A binder at this site on the acyl-CoA-binding protein from Dothideomycetes has to satisfy grease and charge together. Helices present leucines and tyrosines among positively charged lysines, while adjoining loops add a phenylalanine and polar groups. Covering the nonpolar surface must leave those charged and polar groups with water or a partner.

The structures and binding effects described here all come from prediction, so they are plausible estimates rather than measurements.

Target sequence: MTTSFQKAATDVKNLNSQPSNDELLELYGLYKIANGENIENADKPGMFDLKGKAKYNQWQKFVSEGVTKADAEKKYVELVGSLKQKYGFKG

Starting nanobody: QVQLQESGGGLVQAGSSLRLACAATGSIFENYEFGWYRQAPGKQRGMVAIILDASTAAYADSVKGRFTISRDNAKNTVYLQMNSLKPEDTATYYCHADLMYDDILKKEQSDYWGQGTQVTVSS

Structure prediction before any mutation:
């Protein structure tokens, strides 16, 4: 876990506008892998938990693509950087 | 912040159809999961149908095959098509909006309710 990743995780909370759902799901999937969470140990979402299913599916997609912890940290930082440009950053 | 206004309720005979509409005002309609909930007198408010996007929806068993939820992002409107209505469907129907994935940004306030529209199905 890098200082750049920690800063990005803080900065994303201070965007001036809410990112799209696709962007939020990407942030979620990268964050889970960057934190070293194992999807095999995760509770599967319930039948009516549509948001939980979408989150789980995005995380699974990155796992199946072979995204490593180090790759996820880099991608997360890059994504947050692009979101700060797109949506504005409070400062 | 989102404001929700339901319409389309009324008194109908069993076997009839109704279409409820929920007009939403707000800048990020696409970021909300929407649902229809209903509450009959003396009962708890219960889920009828929820919709995440145009292809992702879920239904209570009691309405599956009879009701269809849909959303029109261009018109900021959510619909509930109710076919083959039964007296047991009599309730106040509420539109609900829940901001998707706000937990990723750790926001506090995430959901909103409409005022409700009455549906009464006579036997």
């Amino acid at each position: 876990m890098t200082t750049s990743f920690q800063k990005a995780a803080t900065d994303v909370k201070n965007l001036n506008s809410q990112p799209s759902n696709d962007e939020l799901l990407e942030l979620y999937g990268l964050y889970k892998i960057a934190n070293g969470e194992n999807i095999e140990n995760a509770d599967k979402p319930g039948m009516f938990d549509l948001k939980g299913k979408a989150k789980y599916n995005q995380w699974q997609k990155f796992v199946s693509e072979g995204v490593t912890k180090a790759d996820a940290e880099k991608k997360y930082v890059e994504l947050v950087g692009s979101l700060k440009q797109k949506y504005g950053f409070k400062g | 912040q989102v404001q929700l206004q339901e319409s389309g309720g009324g008194l109908v005979q069993a076997g009839s159809s109704l279409r409820l509409a929920c007009a939403a005002t707000g800048s990020i309609f696409e970021n909300y999961e929407f649902g229809w909930y209903r509450q009959a007198p003396g009962k708890q408010r219960g889920m009828v149908a929820i919709i995440l996007d145009a292809s992702t929806a879920a239904y209570a068993d009691s309405v599956k095959g009879r009701f269809t939820i849909s959303r029109d992002n261009a018109k900021n409107t959510v619909y509930l098509q109710m076919n083959s209505l039964k007296p047991e469907d009599t309730a106040t129907y509420y539109c609900h909006a829940d901001l998707m994935y706000d937990d990723i940004l750790k926001k506090e306030q995430s959901d909103y309710w409409g005022q409700g529209t009455q549906v009464t199905v006579s036997s």

Numbering is sequential along each chain, not by an antibody scheme. Every swap is in the binder, and each variant is compared with the reference, the best design so far.

## Position 52 in CDR2

L52I is predicted to strengthen binding and becomes the reference. Both isomers lie against the target's Leu50, and the binder's Asn31 gains a hydrogen bond to target Asn21. Branching nearer the backbone may seat the nanobody a little differently while preserving the nonpolar contact.

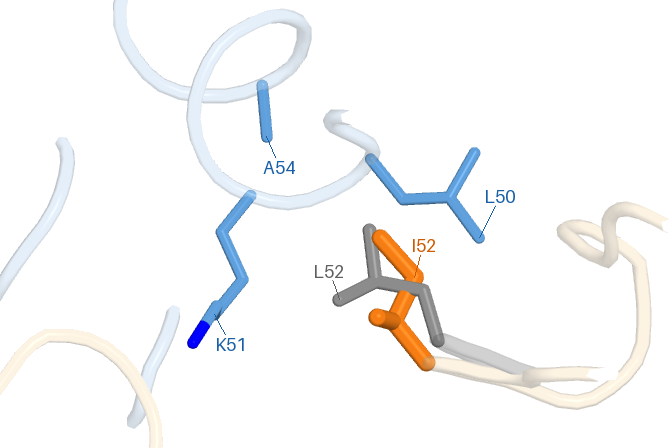
L52I beside target Leu50, Lys51 and Ala54, with the old side chain gray, the new one orange and target residues blue. The close-ups each come from a single predicted structure, whose polar contacts are dashed; only those that persist from model to model count as bonds in the text.

## Positions 102 and 109 in CDR3

With D102N and Q109K, computed binding goes up sharply, and both are kept. Asp102 only grazed the target's Gln18, whereas Asn102, whose amide can donate as well as accept, hydrogen-bonds to it. Elsewhere, binder Glu33 gains a salt bridge to target Lys51, and binder Ile104 meets target Lys55. Position 109 has no stable contact either way, so the amide is the likelier cause, though neither swap is tested alone.

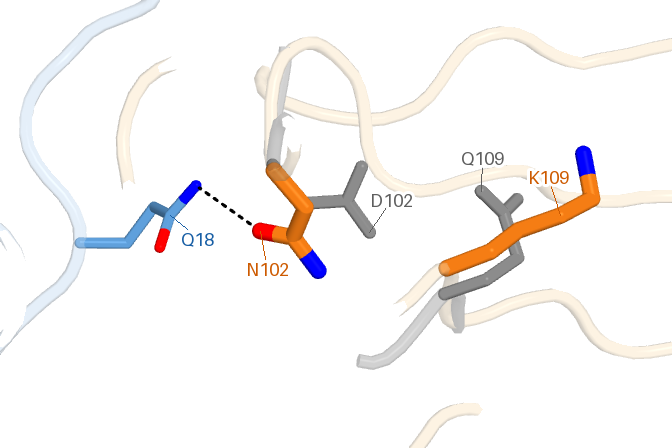
D102N and Q109K, shown with target Gln18.

## Alanine at 99

L99A is predicted to weaken binding greatly. This CDR3 leucine merely brushes the target's Gln18, and alanine loses that touch. More tellingly, binder Asn31 loses its hydrogen bonds to target Pro19 and Asn21, and binder Ile28 leaves Gln18. I infer that Leu99 helps hold the binding loops in place.

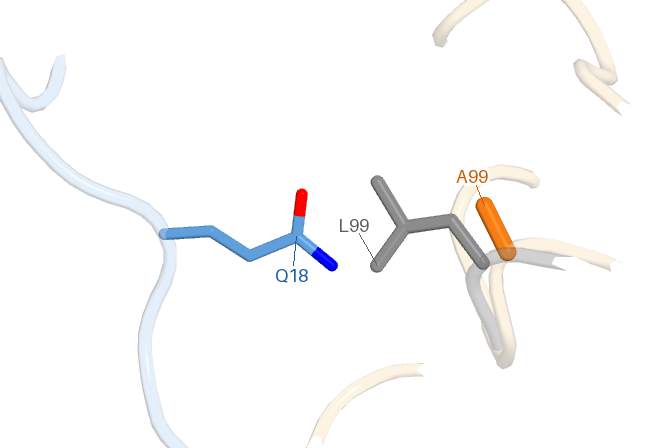
L99A, shown with target Gln18.

## Position 56 in CDR2

T56D scores level with the reference and is not kept. Threonine rests on the target's Leu50, while aspartate hardly reaches it. A carboxylate is a poor partner for leucine, so the tolerance suggests that this contact is peripheral.

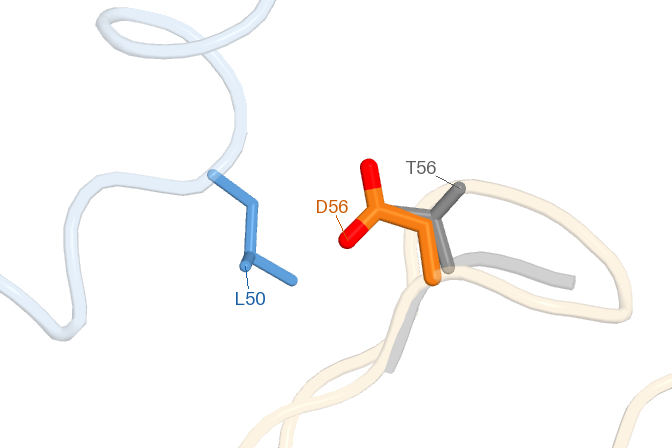
T56D, shown with target Leu50.

## Positions 52 and 99

Combining I52V with L99A sends computed binding far down. Valine still meets the target's Leu50, but Ala99 again makes no lasting contact, and losses recur in CDR1, now including the salt bridge from binder Glu33 to target Lys51. L99A is very costly alone, so we learn little about valine.

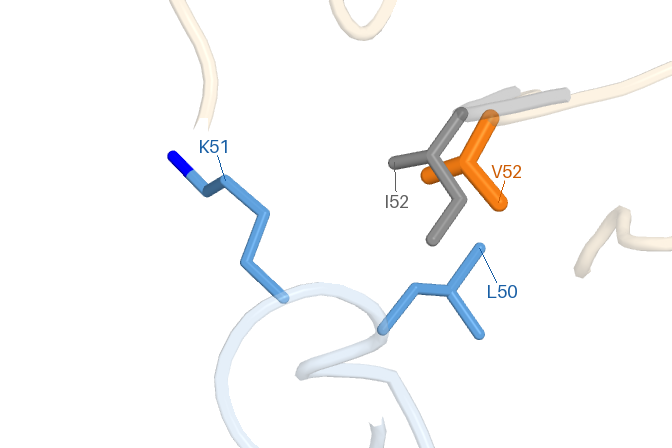
I52V, shown with target Leu50 and Lys51.

## Positions 31 and 33 in CDR1

N31S with E33D is predicted to impair binding severely. Asn31 hydrogen-bonded to the target's Pro19 backbone and Asn21, whereas serine only skims that stretch. Asp33 keeps the salt bridge to target Lys51 but loses glutamate's packing against it. Binder Met47 and Ile50 also come away from target Phe48 and Leu50, respectively. Both new side chains may simply be too short.

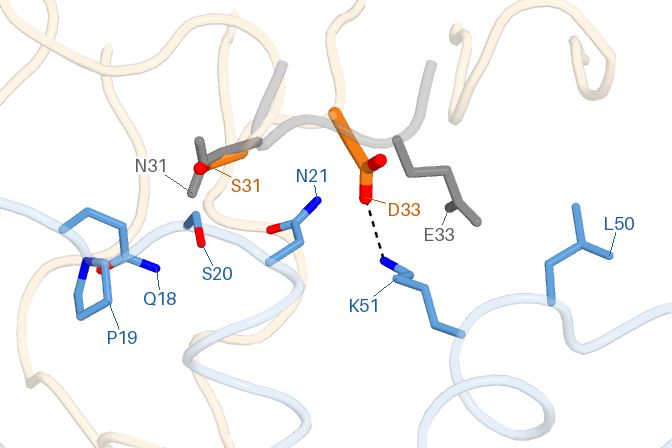
N31S and E33D, shown with target Gln18 through Asn21, Leu50 and Lys51.

## Positions 59 and 101

The variant carrying Y59K and Y101R scores far below the reference. No reliable pose emerges, so its contacts are unknown. Previously, Tyr59 in CDR2 just grazed the target's Phe48, while Tyr101 in CDR3 nestled among target Asn21, Leu24, Leu25, Lys51 and Lys55. Arginine between those lysines is my main suspect, though the pair cannot be separated.

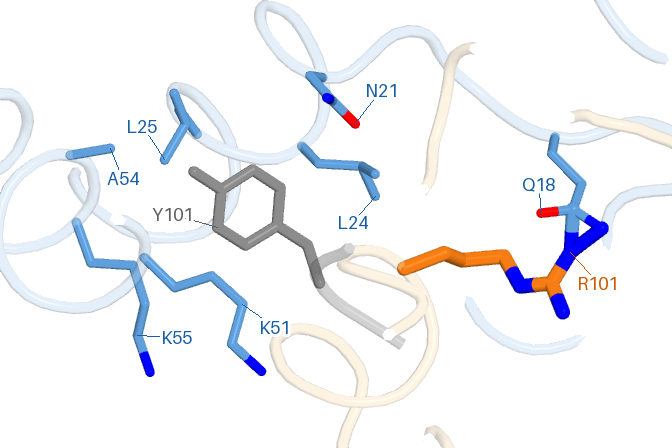
Y101R, shown with target residues including Leu24, Leu25, Lys51 and Lys55.

## Position 30 in CDR1

E30A leaves computed binding essentially unchanged, and the reference stays. Glutamate and alanine both make only glancing contact with the target's Asn21, so this side chain appears dispensable.

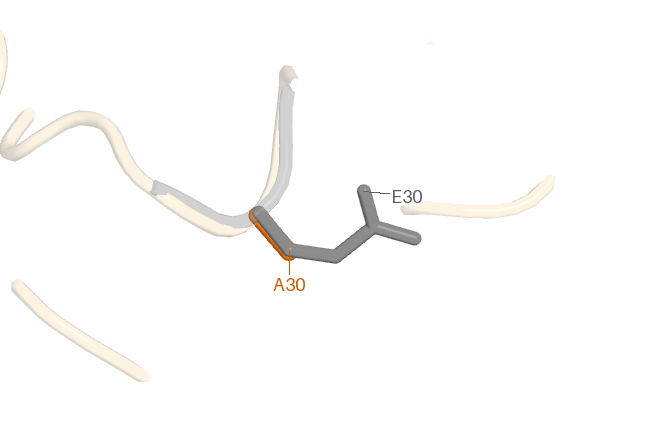
E30A, with no target residue near enough to be drawn.

## Positions 103 and 108 in CDR3

D103E and E108P together are predicted to improve binding, giving a new reference. The longer acid keeps the salt bridge to the target's Lys55. Binder Tyr101 gains a hydrogen bond to the target's Lys51 backbone, and binder Ile104 shifts from target Lys55 to Leu27. Position 108 stays clear of the target. Glutamate's reach or proline's stiffening of the loop could be responsible.

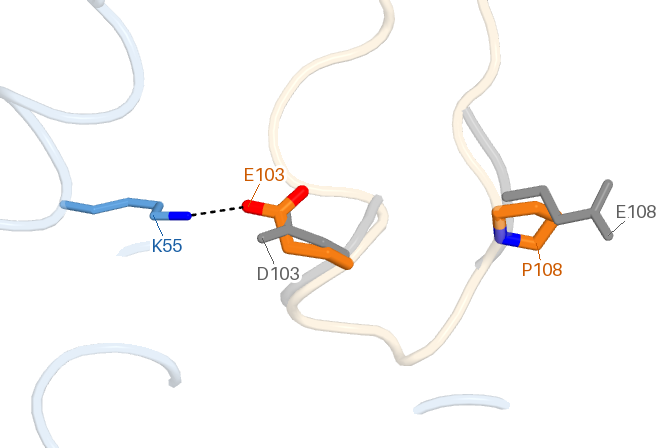
D103E and E108P, shown with target Lys55.

## Aspartate at 101

Computed binding drops steeply with Y101D. The tyrosine's broad contact with the target's leucines and lysines shrinks to a faint touch on Lys55. Binder Asn102 loses target Gln18, and binder Glu103 switches from target Lys55 to Lys32. Even a charge that complements the lysines apparently cannot replace a ring that fills the space.

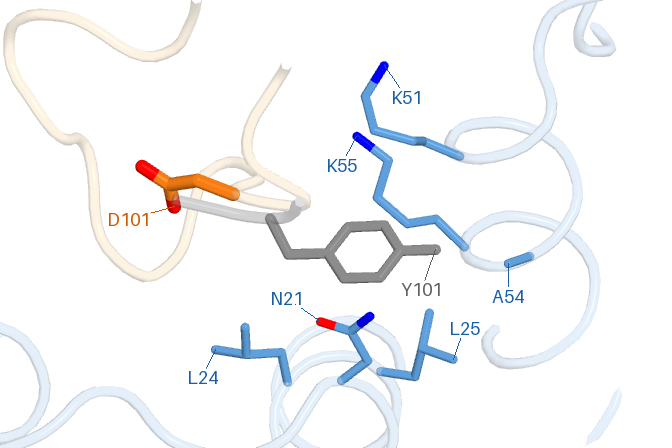
Y101D, shown with target Asn21, Leu24, Leu25, Lys51, Ala54 and Lys55.

## Serine at 99

L99S scores well below the reference, a large loss. Serine gives up the slight contact with the target's Gln18, and binder Tyr101 slides from target Asn21 and Leu25 toward Gln18 and Pro19. As with alanine, a small residue here disturbs other contacts, consistent with a structural role for leucine.

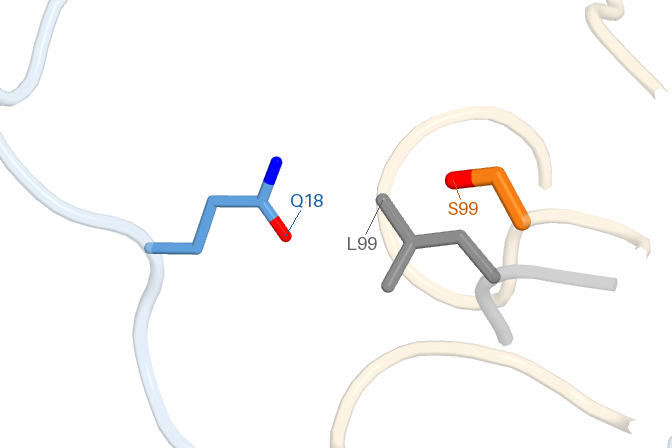
L99S, shown with target Gln18.

## Positions 104 and 106 in CDR3

I104M with K106Y makes no appreciable difference to computed binding, and neither is kept. Of isoleucine's target partners, Leu24, Leu27 and Tyr28, methionine retains only Tyr28. Tyr106 keeps lysine's contact with target Lys13 and adds Val12. The loss and gain may cancel.

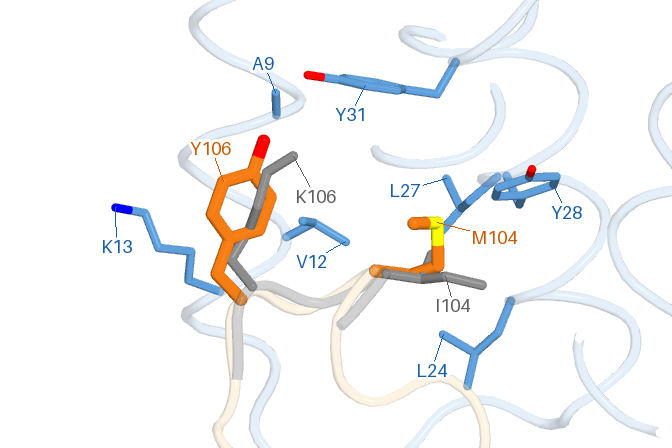
I104M and K106Y, shown with target residues including Val12, Lys13, Leu24, Leu27 and Tyr28.

## Glutamine at 102

N102Q is predicted to strengthen binding and is carried forward. The longer amide still hydrogen-bonds to the target's Gln18, while binder Tyr101 loses its hydrogen bond to the target's Lys51 backbone. The contacts do not explain the gain, although extra reach might ease the geometry.

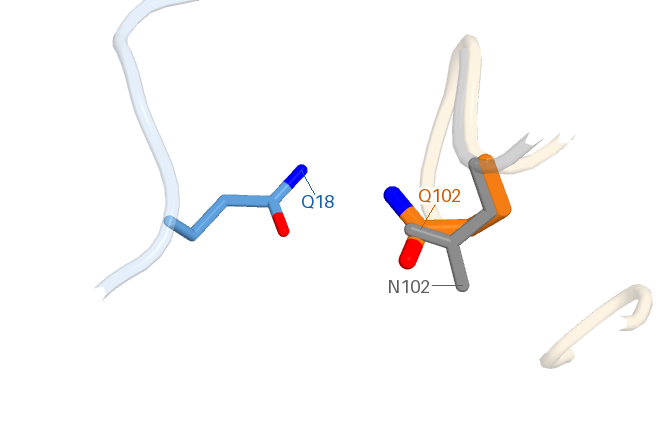
N102Q, shown with target Gln18.

## Positions 56 and 99

Computed binding goes down with T56V and L99I. Valine lies against the target's Leu50 as threonine did, and isoleucine brushes target Gln18 as leucine did, but binder Gln102 loses its hydrogen bond to Gln18. Given the earlier sensitivity of position 99, I suspect the altered branching there, without being able to isolate it.

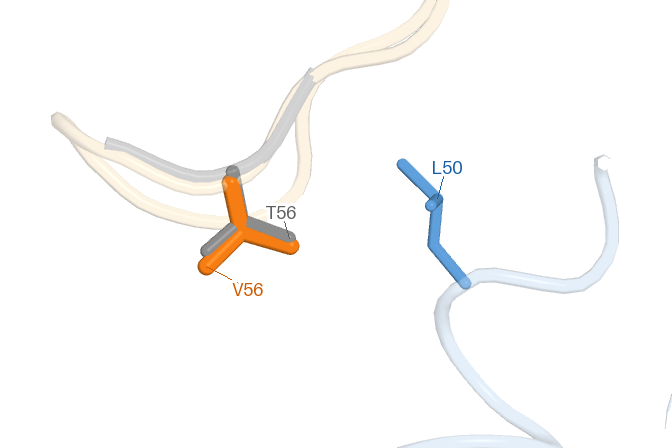
T56V, shown with target Leu50.

## Positions 31 and 105

N31L plus L105M is predicted to weaken binding. Leu31 leans on the target's Gln18 but cannot make asparagine's hydrogen bonds to Pro19 and Asn21. In CDR3, Met105 keeps target Leu24 and trades Val12 for Leu15, Gln18 and Pro19. The wider contact seemingly fails to repay what is lost.

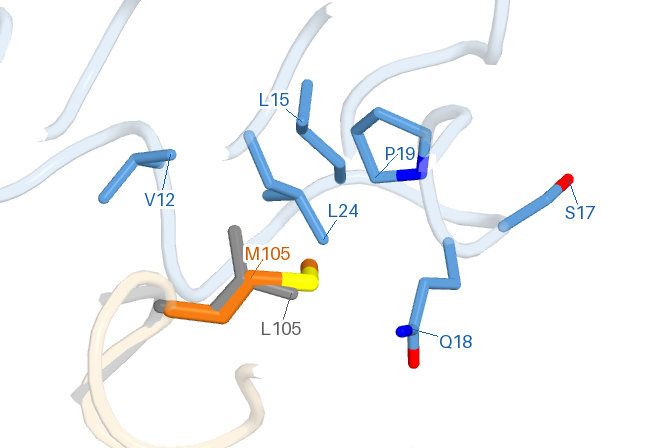
L105M, shown with target Val12, Leu15, Ser17, Gln18, Pro19 and Leu24.

## Positions 98 and 106 in CDR3

D98G with K106E scores below the reference. Glu106 adds a salt bridge to the lysine's existing contact with target Lys13, but glycine abandons Asp98's salt bridge to target Lys51. Binder Asn31 also loses its hydrogen bond to target Asn21. The Lys51 pairing may be worth more, or glycine may loosen the loop.

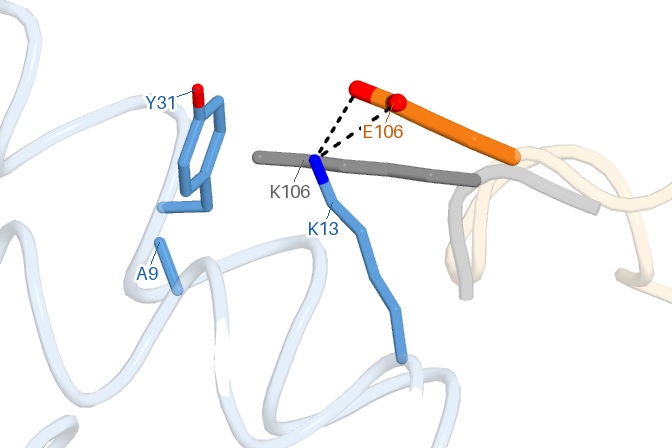
K106E, shown with target Ala9, Lys13 and Tyr31.

## Positions 103 and 105 in CDR3

E103W and L105F are predicted to impair binding drastically, and the variant cannot be placed on the target with confidence. Tryptophan removes the acid that paired with target Lys55, and phenylalanine adds bulk where leucine fitted against target Val12 and Leu24. Lost charge and crowding are both plausible causes.

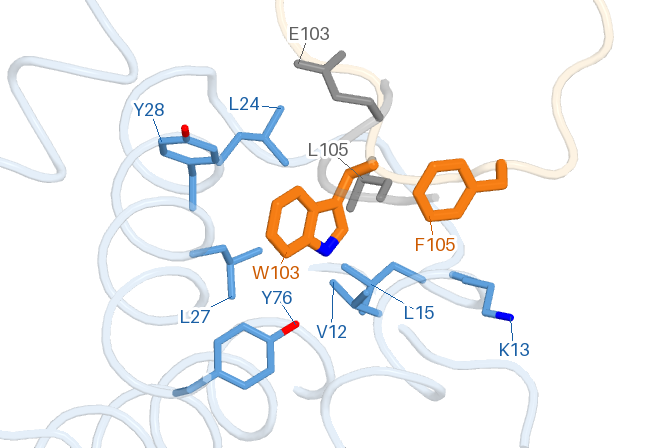
L105F and E103W laid onto the earlier design's pose, with target residues including Val12, Leu15, Leu24 and Tyr28.

## What the target asks of a binder

The best design is the N102Q variant, which carries L52I, D102Q, D103E, E108P and Q109K relative to the start. Its predicted binding is far stronger, and its interface is modelled with confidence.

Final sequence: QVQLQESGGGLVQAGSSLRLACAATGSIFENYEFGWYRQAPGKQRGMVAIIIDASTAAYADSVKGRFTISRDNAKNTVYLQMNSLKPEDTATYYCHADLMYQEILKKPKSDYWGQGTQVTVSS

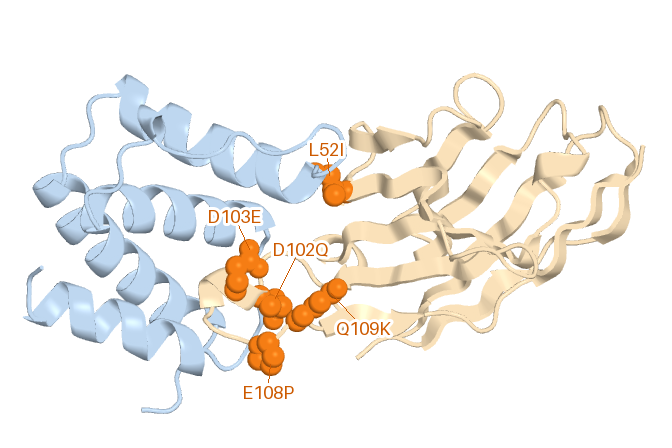
The final complex, with the target pale blue, the binder pale orange and the side chains that differ from the start as orange spheres.

The predictions favor a nonpolar centre with well-matched polar partners around it. In the binder, Tyr101 fills the space by target Leu24, Leu25, Lys51 and Lys55, while Ile104 and Leu105 cover target Val12, Leu24, Leu27 and Tyr28. Binder Met47, Ile50, Ile52 and Ala58 cover the target's Phe48 and Leu50, with isoleucine preferred to leucine at 52.

Around these, the predictions favor acids at binder positions 33 and 98 for target Lys51, and at 103 for Lys55. They also favor amides: Asn31 for the target's Pro19 backbone and Asn21, and Gln102 for target Gln18. Binder Leu99 is best retained despite its scant contact, whereas positions 30 and 56 show some latitude.

Avoid small residues at 99 and aspartate in place of the ring at 101. On the weaker evidence of paired swaps, also avoid arginine at 101, replacing Asn31, shortening Glu33, removing the acid at 98, and large aromatics at 103 and 105.